Side-chain swaps in a nanobody modelled against a putative pre-16S rRNA nuclease

The target was a bacterial putative pre-16S rRNA nuclease, with the sequence: MLQLRVFGVDLGKKRIGAAVMDLEIGLPRPLPAINALGSLAKDAAQVAHLARIEQASAVVLGLPLMEGEETRMSSVVRRFGAEVEALGFPVRYVDESLTSAAAESAMFAAGLKSSERKKRLDSESACQILLRFKESHGE

The starting nanobody, numbered sequentially along its chain, was: QVQLVESGGGLVQAGGSLRLSCAASGSNIGGYLVGWYRQAPGKQRELVAAIDHLGRTGYADSVKGRFTLSRDNAKNTVYLQMNSLKPEDTAVYYCNVFSPDSYWGQGTQVTVSS

The predicted pose of the binder on its target:
């Protein structure tokens, strides 16, 4: 049976959240967050490298929307996405509104303490981005 | 070092049930994603079910509605309840902890006869 795997990214100025999900299983796995290198091209190279190691077939990016509208950060994410596509990965976008809050709430409900939640927030947000992608492609 | 021991396999008639256990020792696995895989002769090992560190579960389409994954962190153990078994579920079943060291158990044989 063919299993498709997607690589989720929560792009931040200092930290990049990362996660992976097998679509058949529908359950994301957080990966260690990555330090941003101050260049979209270098950061795209880091993401593409990890996506290749994880054998992902596509990269999913969260779009930071405000009241449904793209922001200045949305255009940064789209330029980042173009860099990732140039490195050979199809890119998909999902609305990341409130994904950090959803990640915090999920970790809190699971009993993680505040210090653990802070450490894991970026990659748990990437997990939420992948869950949102699953909902839009659950057909 | 983490050691994983699968148990609960055996021979069962189609339509029957088995409960597999994955018991870990040496380290606590409650903070990790744990997956059950299976491998039939001549086939690639495939992921069947997974439970994450937050207790969320996911299942392959071929087993949805028939298999249920749970974890008991106090016993450092993950369980796979397999119901409505079919001959095509026949395989060696392995558990795996998705950690930096990526540990596997020895596997437990499940054989479903018609």
């Amino acid at each position: 049976m063919l299993q498709l795997r997607v690589f989720g990214v929560d792009l931040g100025k200092k930290r990049i959240g990362a996660a992976v999900m097998d679509l058949e299983i529908g359950l994301p796995r957080p990966l260690p967050a990555i330090n941003a290198l101050g260049s979209l091209a270098k950061d795209a190279a880091q993401v593409a490298h990890l996506a290749r190691i994880e054998q992902a077939s596509a990269v999913v990016l969260g779009l930071p929307l405000m009241e449904g509208e793209e922001t200045r950060m949305s255009s940064v994410v789209r330029r980042f996405g173009a860099e990732v596509e140039a490195l050979g990965f199809p890119v998909r976008y999902v609305d990341e509104s409130l994904t950090s809050a959803a990640a915090e709430s999920a970790m809190f409900a699971a009993g993680l303490k505040s210090s653990e939640r802070k450490k894991r927030l970026d990659s748990e947000s990437a997990c939420q981005i992948l869950l949102r992608f699953k909902e839009s492609h659950g057909e | 070092q983490v050691q994983l021991v699968e148990s609960g396999g055996g021979l069962v008639q189609a339509g029957g049930s088995l409960r597999l256990s994955c018991a870990a020792s040496g380290s606590n696995i409650g903070g990790y994603l744990v997956g059950w895989y299976r491998q039939a002769p001549g086939k690639q090992r495939e992921l069947v079910a997974a439970i994450d560190h937050l207790g969320r579960t996911g299942y392959a389409d071929s087993v949805k509605g028939r298999f249920t994954l749970s974890r008991d962190n106090a016993k450092n153990t993950v369980y796979l309840q397999m119901n409505s078994l079919k001959p095509e579920d026949t395989a060696v079943y392995y558990c795996n902890v998705f950690s930096p060291d990526s540990y596997w158990g020895q596997g437990t044989q499940v054989t479903v006869s018609s």

All structures and effects on binding were predictions from computer-built interfaces, and none was measured.

The first mutant, G to Y at position 31 in CDR1, scored below the starting design. The glycine had made no lasting contact with the target, and the tyrosine found none either, so the contacts did not explain the drop. The starting design remained the parent sequence.

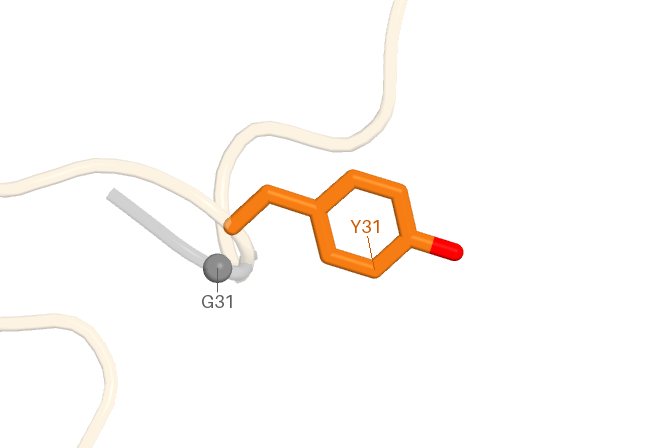
G to Y at position 31, with no target residue near enough to draw; close-ups show the old side chain in gray, the new one in orange and any target residues in blue. Dashes in these pictures mark polar contacts in a single prediction; only those that persist from model to model count as bonds in the text.

The second mutant combined Y to I at position 59 in CDR2 with F to S at position 98 in CDR3, and it scored above the parent sequence. Residue 59 only grazed target E24 and I25, before and after. F98 had rested against target R29, whereas the serine met both R29 and P30. Binder Y37 gained a hydrogen bond to target R29, the G31 backbone gained one to target R120, and P100 settled against target P30. Removing the bulky ring may have let the loops approach more closely, although neither swap was tested alone. Both were carried forward.

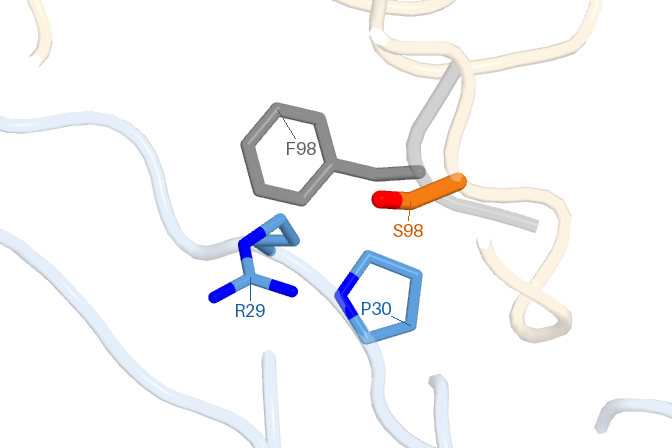
F to S at position 98 beside target R29 and P30, with the old binder laid onto the new pose.

Pairing L to E at position 54 in CDR2 with P to W at position 100 in CDR3 gave a mutant that scored far below the parent sequence. L54 had lightly touched target A106 and A109, and P100 had nestled among target P30, L31, P32, R120 and S123. The mutant could not be placed reliably on the target. A charge beside the alanines or a large indole in the proline's niche could have been responsible, and neither swap was kept.

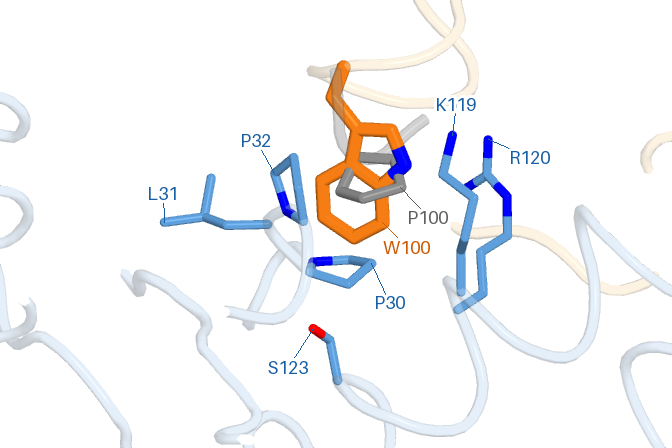
P to W at position 100, with target P30, L31, P32, K119, R120 and S123.

A single swap, P to Q at position 100, scored about level with the parent sequence and was not adopted. The nanobody took a different pose, in which the glutamine merely brushed target R29. The proline's broad contact was thus dispensable in the model, perhaps because the other pose compensated for it.

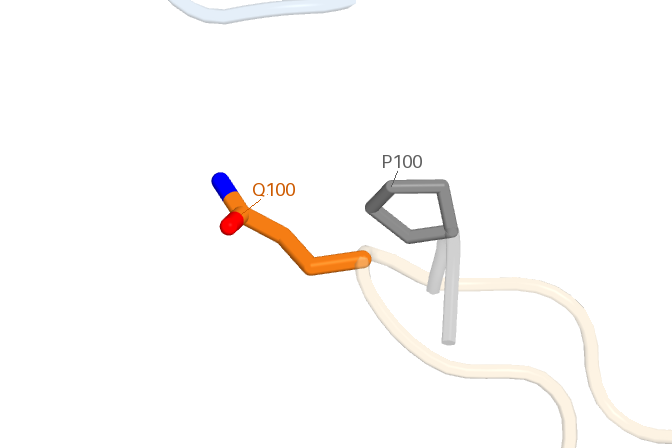
P to Q at position 100, with the old binder laid onto the new pose and no target residue near enough to draw.

The next mutant carried G to F at position 31 and L to E at position 33, both in CDR1. It scored far below the parent sequence and was discarded. The G31 backbone had bonded to target R120, and L33 had lain against target L27 and R29, but no dependable pose emerged after the swaps. Burying a carboxylate against L27 may have been costly even with an arginine nearby, although the phenylalanine could also have contributed.

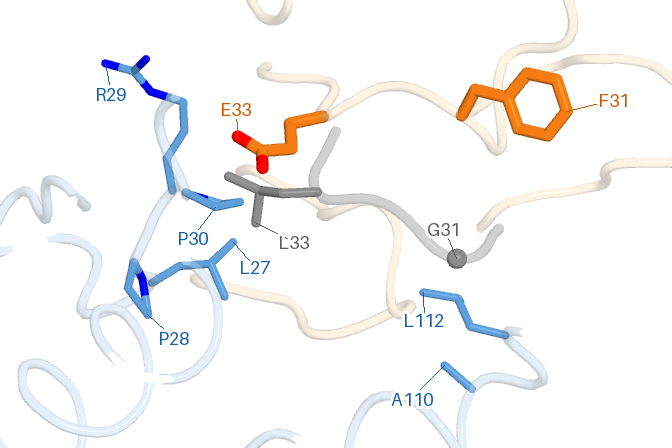
L to E at position 33 and G to F at position 31, with target L27, P28, R29, P30, A110 and L112.

With D to T at position 52 in CDR2 and S to E at position 99 in CDR3, the nanobody again scored far below the parent sequence. D52 had leaned on target L27, and the S99 backbone had formed a hydrogen bond with target R120. The mutant's placement was too uncertain to assign new contacts. The branched threonine might have disturbed CDR2, or the longer, charged glutamate might have fitted poorly near target E124. Neither swap was retained.

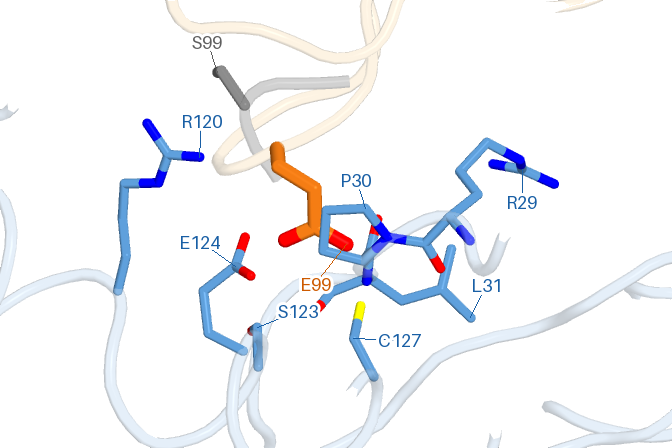
S to E at position 99, laid onto the earlier pose among target residues including R29, P30, R120 and E124.

P to S at position 100 scored on a par with the parent sequence, which stayed in place. The serine made no steady contact and the pose shifted. Binder G31 and Y32 lost touch with target R120, as did L33 with target R29. In exchange, binder H53 came against target P30 and hydrogen-bonded to target E124, and these gains plausibly offset the losses.

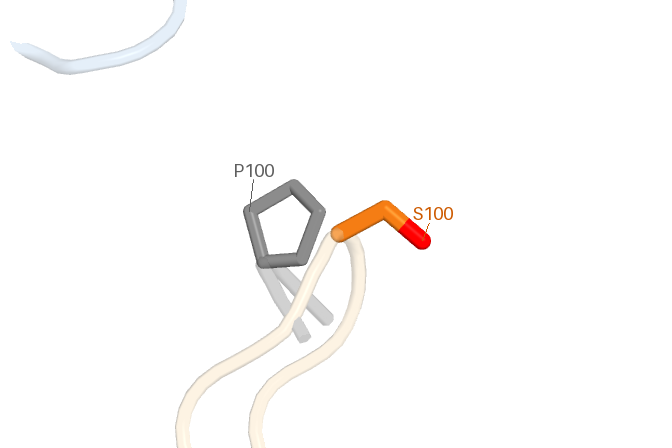
P to S at position 100, with the old binder laid onto the new pose and no target residue in drawing range.

G to Y at position 31 was then made in the background containing I59 and S98, where it scored above the parent sequence. Residue 31 kept its backbone hydrogen bond to target R120, while the new side chain lay against target G111 and L112 and bonded to the G111 backbone. The same swap had found no partner in the starting design, which suggested that the intervening swaps had brought CDR1 within reach of this target loop. Y31 was carried forward.

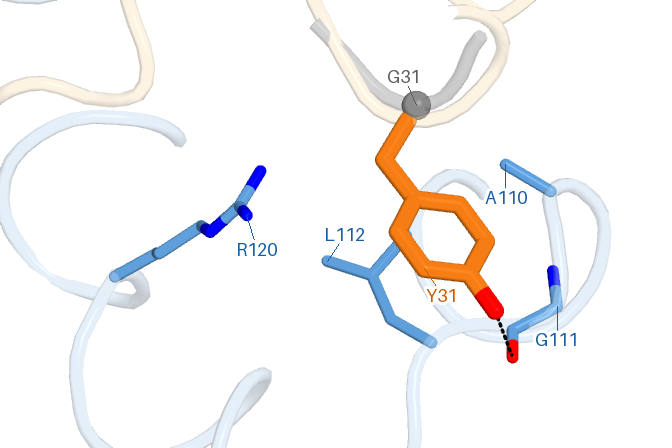
G to Y at position 31, with target A110, G111, L112 and R120.

The following mutant, Y to Q at position 31, scored about the same as the new parent sequence. Glutamine preserved the hydrogen bonds to target G111 and R120 and still touched target L112. An aromatic ring therefore seemed unnecessary, provided that the side chain could reach the loop and offer a polar group. The tyrosine stayed.

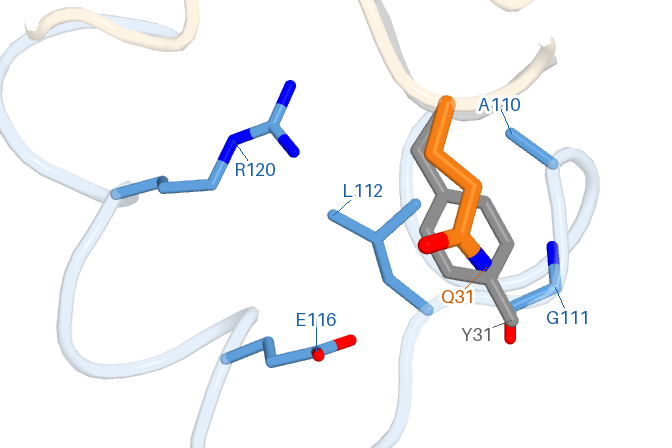
Y to Q at position 31, with target A110, G111, L112, E116 and R120.

Two CDR3 swaps, S to G at position 99 and D to N at position 101, together scored below the parent sequence and were dropped. Residue 99 traded its backbone bond to target R120 for a glancing contact with target R29, and residue 101 lost its faint contact with target P32. As the pose shifted, binder H53 engaged target P30 and E124, but Y31 came away from target G111 and L112. Glycine may have loosened the loop, though its effect could not be separated from that of the lost charge.

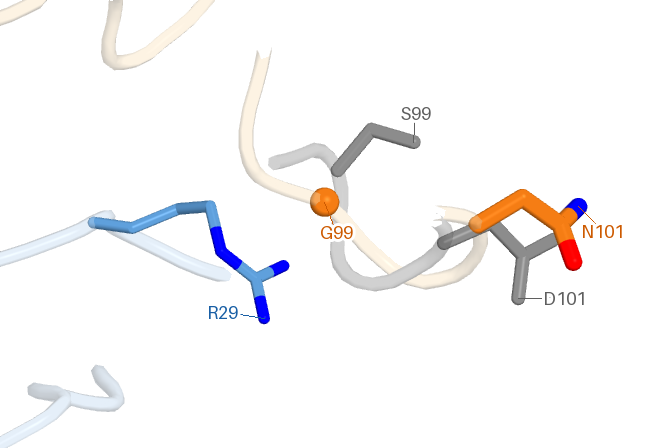
S to G at position 99 and D to N at position 101 with target R29, the old binder laid onto the new pose.

When Y to Q at position 31 was combined with P to D at position 100, the mutant scored below the parent sequence and was set aside. In a shifted pose, Q31 no longer held the target's G111 loop, and D100 kept none of the proline's contacts around target P30. Binder L33 moved from target R29 to I25, and D61 lost its backbone bond to target E24. Because Q31 alone had been tolerated, the aspartate was the likelier cause, by itself or in combination.

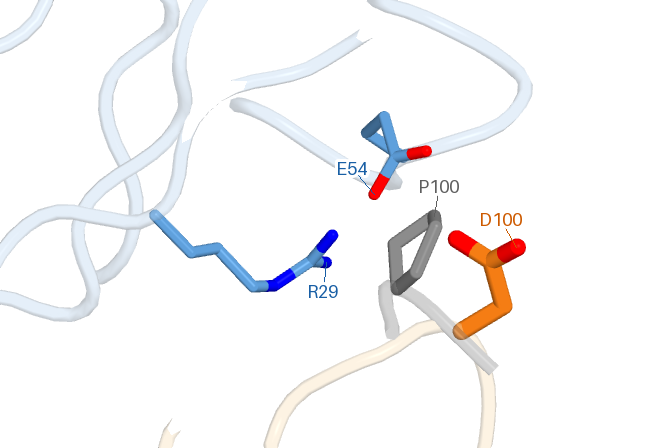
P to D at position 100 with target R29 and E54, the old binder laid onto the new pose.

Y to F at position 31, together with S to R at position 98, also scored below the parent sequence. The pose was different, and F31, lacking the hydroxyl needed to bond to target G111, had no stable partner. Residue 98 left target R29 and P30 to form a salt bridge with target D22, which also put it near the positive charge of target R5. The new ion pair apparently did not make up for that repulsion and the lost contacts, and neither swap was kept.

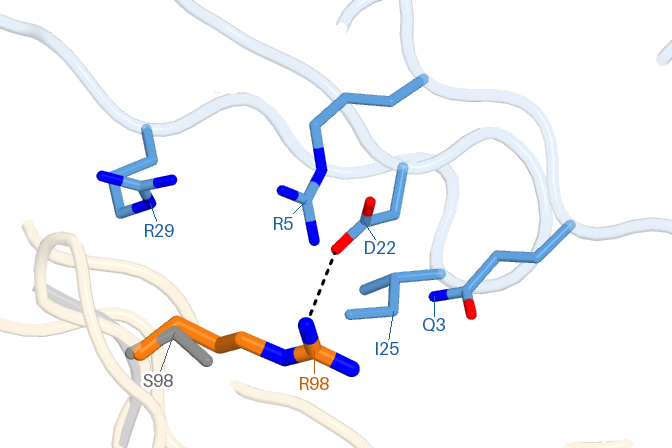
S to R at position 98 with target Q3, R5, D22, I25 and R29, the old binder laid onto the new pose.

The mutant with I to F at position 59 scored above the parent sequence and replaced it. Like isoleucine, phenylalanine only skimmed target E24 and I25, and elsewhere binder S98 lost its contact with target R29. The contacts did not account for the gain.

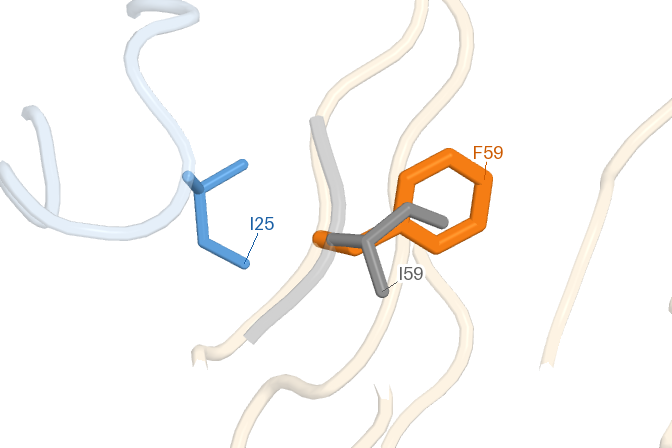
I to F at position 59, with target I25.

Y to W at position 32 in CDR1 scored far below the parent sequence and was rejected. The tyrosine had scarcely reached target R120, whereas tryptophan pressed against both L112 and R120, and binder S98 regained target R29. These added contacts did not explain the fall, although the larger ring might have strained the loop.

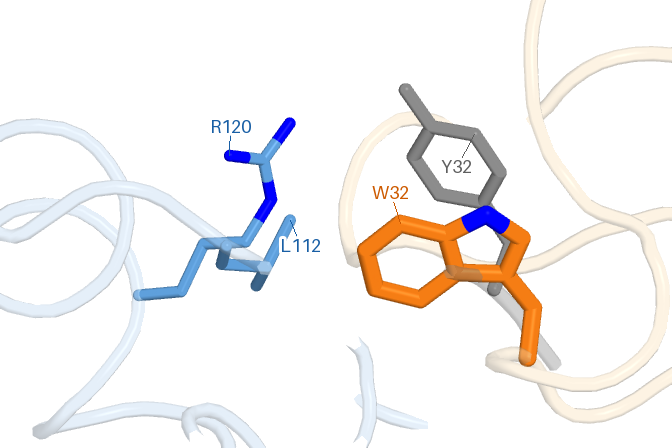
Y to W at position 32, with target L112 and R120.

A lone swap of D to M at position 52 likewise scored far below the parent sequence. The aspartate had sat against target L27, and with methionine no credible pose was found. A hydrophobic neighbour evidently did not make a long hydrophobic side chain suitable, perhaps because the short, polar aspartate helped to shape CDR2. That reading also fitted the earlier mutant containing T52, and D52 was retained.

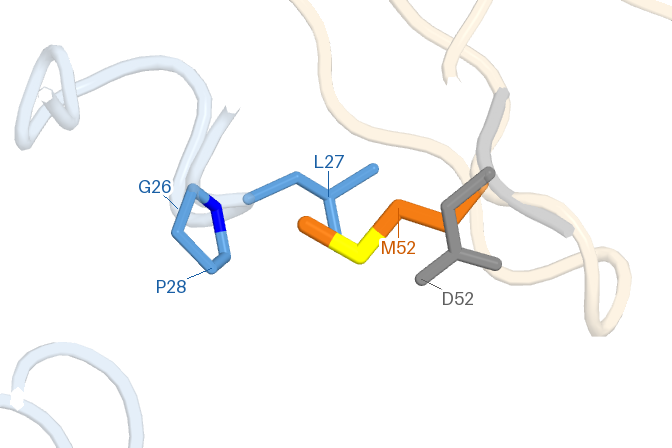
D to M at position 52, laid onto the earlier pose beside target G26, L27 and P28.

F to V at position 59 scored roughly even with the parent sequence, so F59 remained. Valine made the same marginal contact with target E24 and I25. Since it matched phenylalanine where isoleucine had not, neither size nor aromaticity explained the pattern at this position.

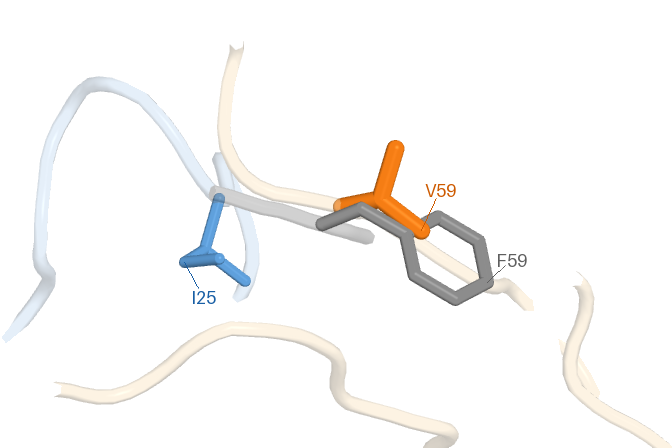
F to V at position 59, with target I25.

Swapping R to S at position 56 in CDR2 produced a mutant that scored far below the parent sequence and was not kept. The arginine had made only slight contact with target L27 and L131, yet the serine mutant had no trustworthy pose. Such light contacts did not explain so large an effect.

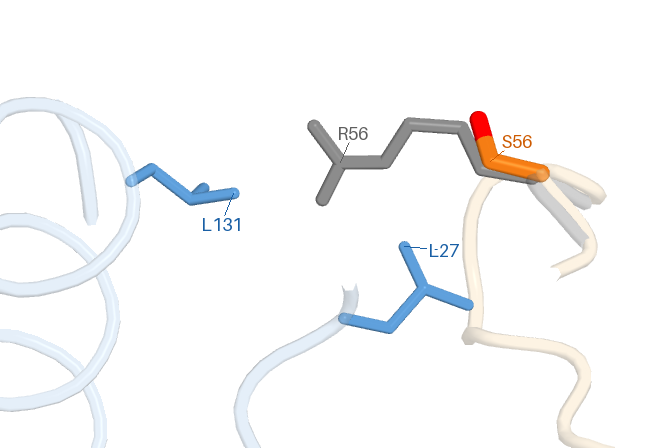
R to S at position 56, laid onto the earlier pose beside target L27 and L131.

R to H at position 56 scored about level with the parent sequence, which kept its arginine. Histidine still grazed target L27 but no longer reached L131. As histidine is mostly uncharged at neutral pH, the comparison with serine suggested that side-chain bulk mattered more here than positive charge.

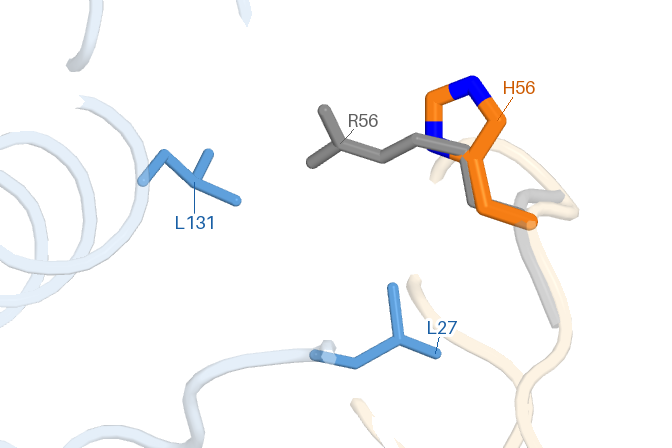
R to H at position 56, with target L27 and L131.

The best design overall carried G to Y at position 31, Y to F at position 59 and F to S at position 98. It scored far above the starting design, and its interface was predicted with confidence. Its sequence was: QVQLVESGGGLVQAGGSLRLSCAASGSNIGYYLVGWYRQAPGKQRELVAAIDHLGRTGFADSVKGRFTLSRDNAKNTVYLQMNSLKPEDTAVYYCNVSSPDSYWGQGTQVTVSS

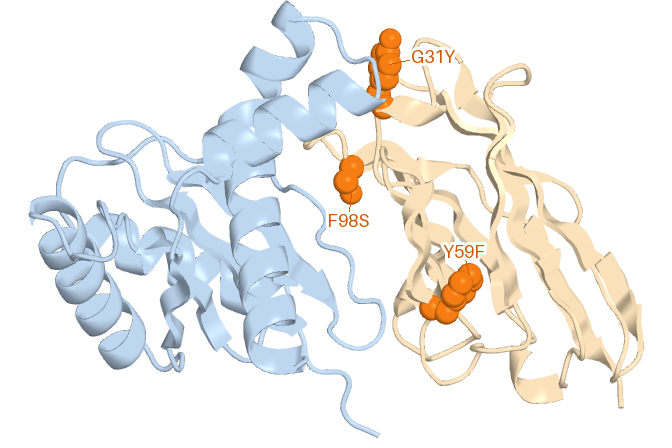
The whole final complex, with the target in pale blue, the binder in pale orange and the side chains that differ from the start as orange spheres.

Taken together, the predictions favored a binder that covered the target loop from E24 to P32 while also reaching target L112 and R120. Binder L33, L47 and D52 lay over the patch formed by target I25, L27 and R29. S98 met target P30, and P100 fitted against target P30, L31, P32 and S123. The framework supplied hydrogen bonds from Y37 to target R29, from Q44 to target Q55 and from the D61 backbone to target E24, despite the like charges of that last pair. Binder H53 and L54 rested on target A110 and A106, respectively. Y31 touched target L112 and bonded through its backbone to target R120, although its bond to target G111 was not evident in the final model.

The preferred side chains were a small one at position 98, a preference inferred only from paired swaps, and, in that setting, a long hydrogen-bonding one such as tyrosine or glutamine at 31. The predictions also favored aspartate at 52, arginine or histidine at 56, and phenylalanine or valine at 59. Glutamine and serine were tolerated in place of proline at 100, but with altered poses. The single swaps to avoid were tryptophan at 32, methionine at 52 and serine at 56. Every mutant that introduced an acidic residue, at 33, 54, 99 or 100, also scored below its parent sequence despite the arginines at this target site, though each carried a second swap.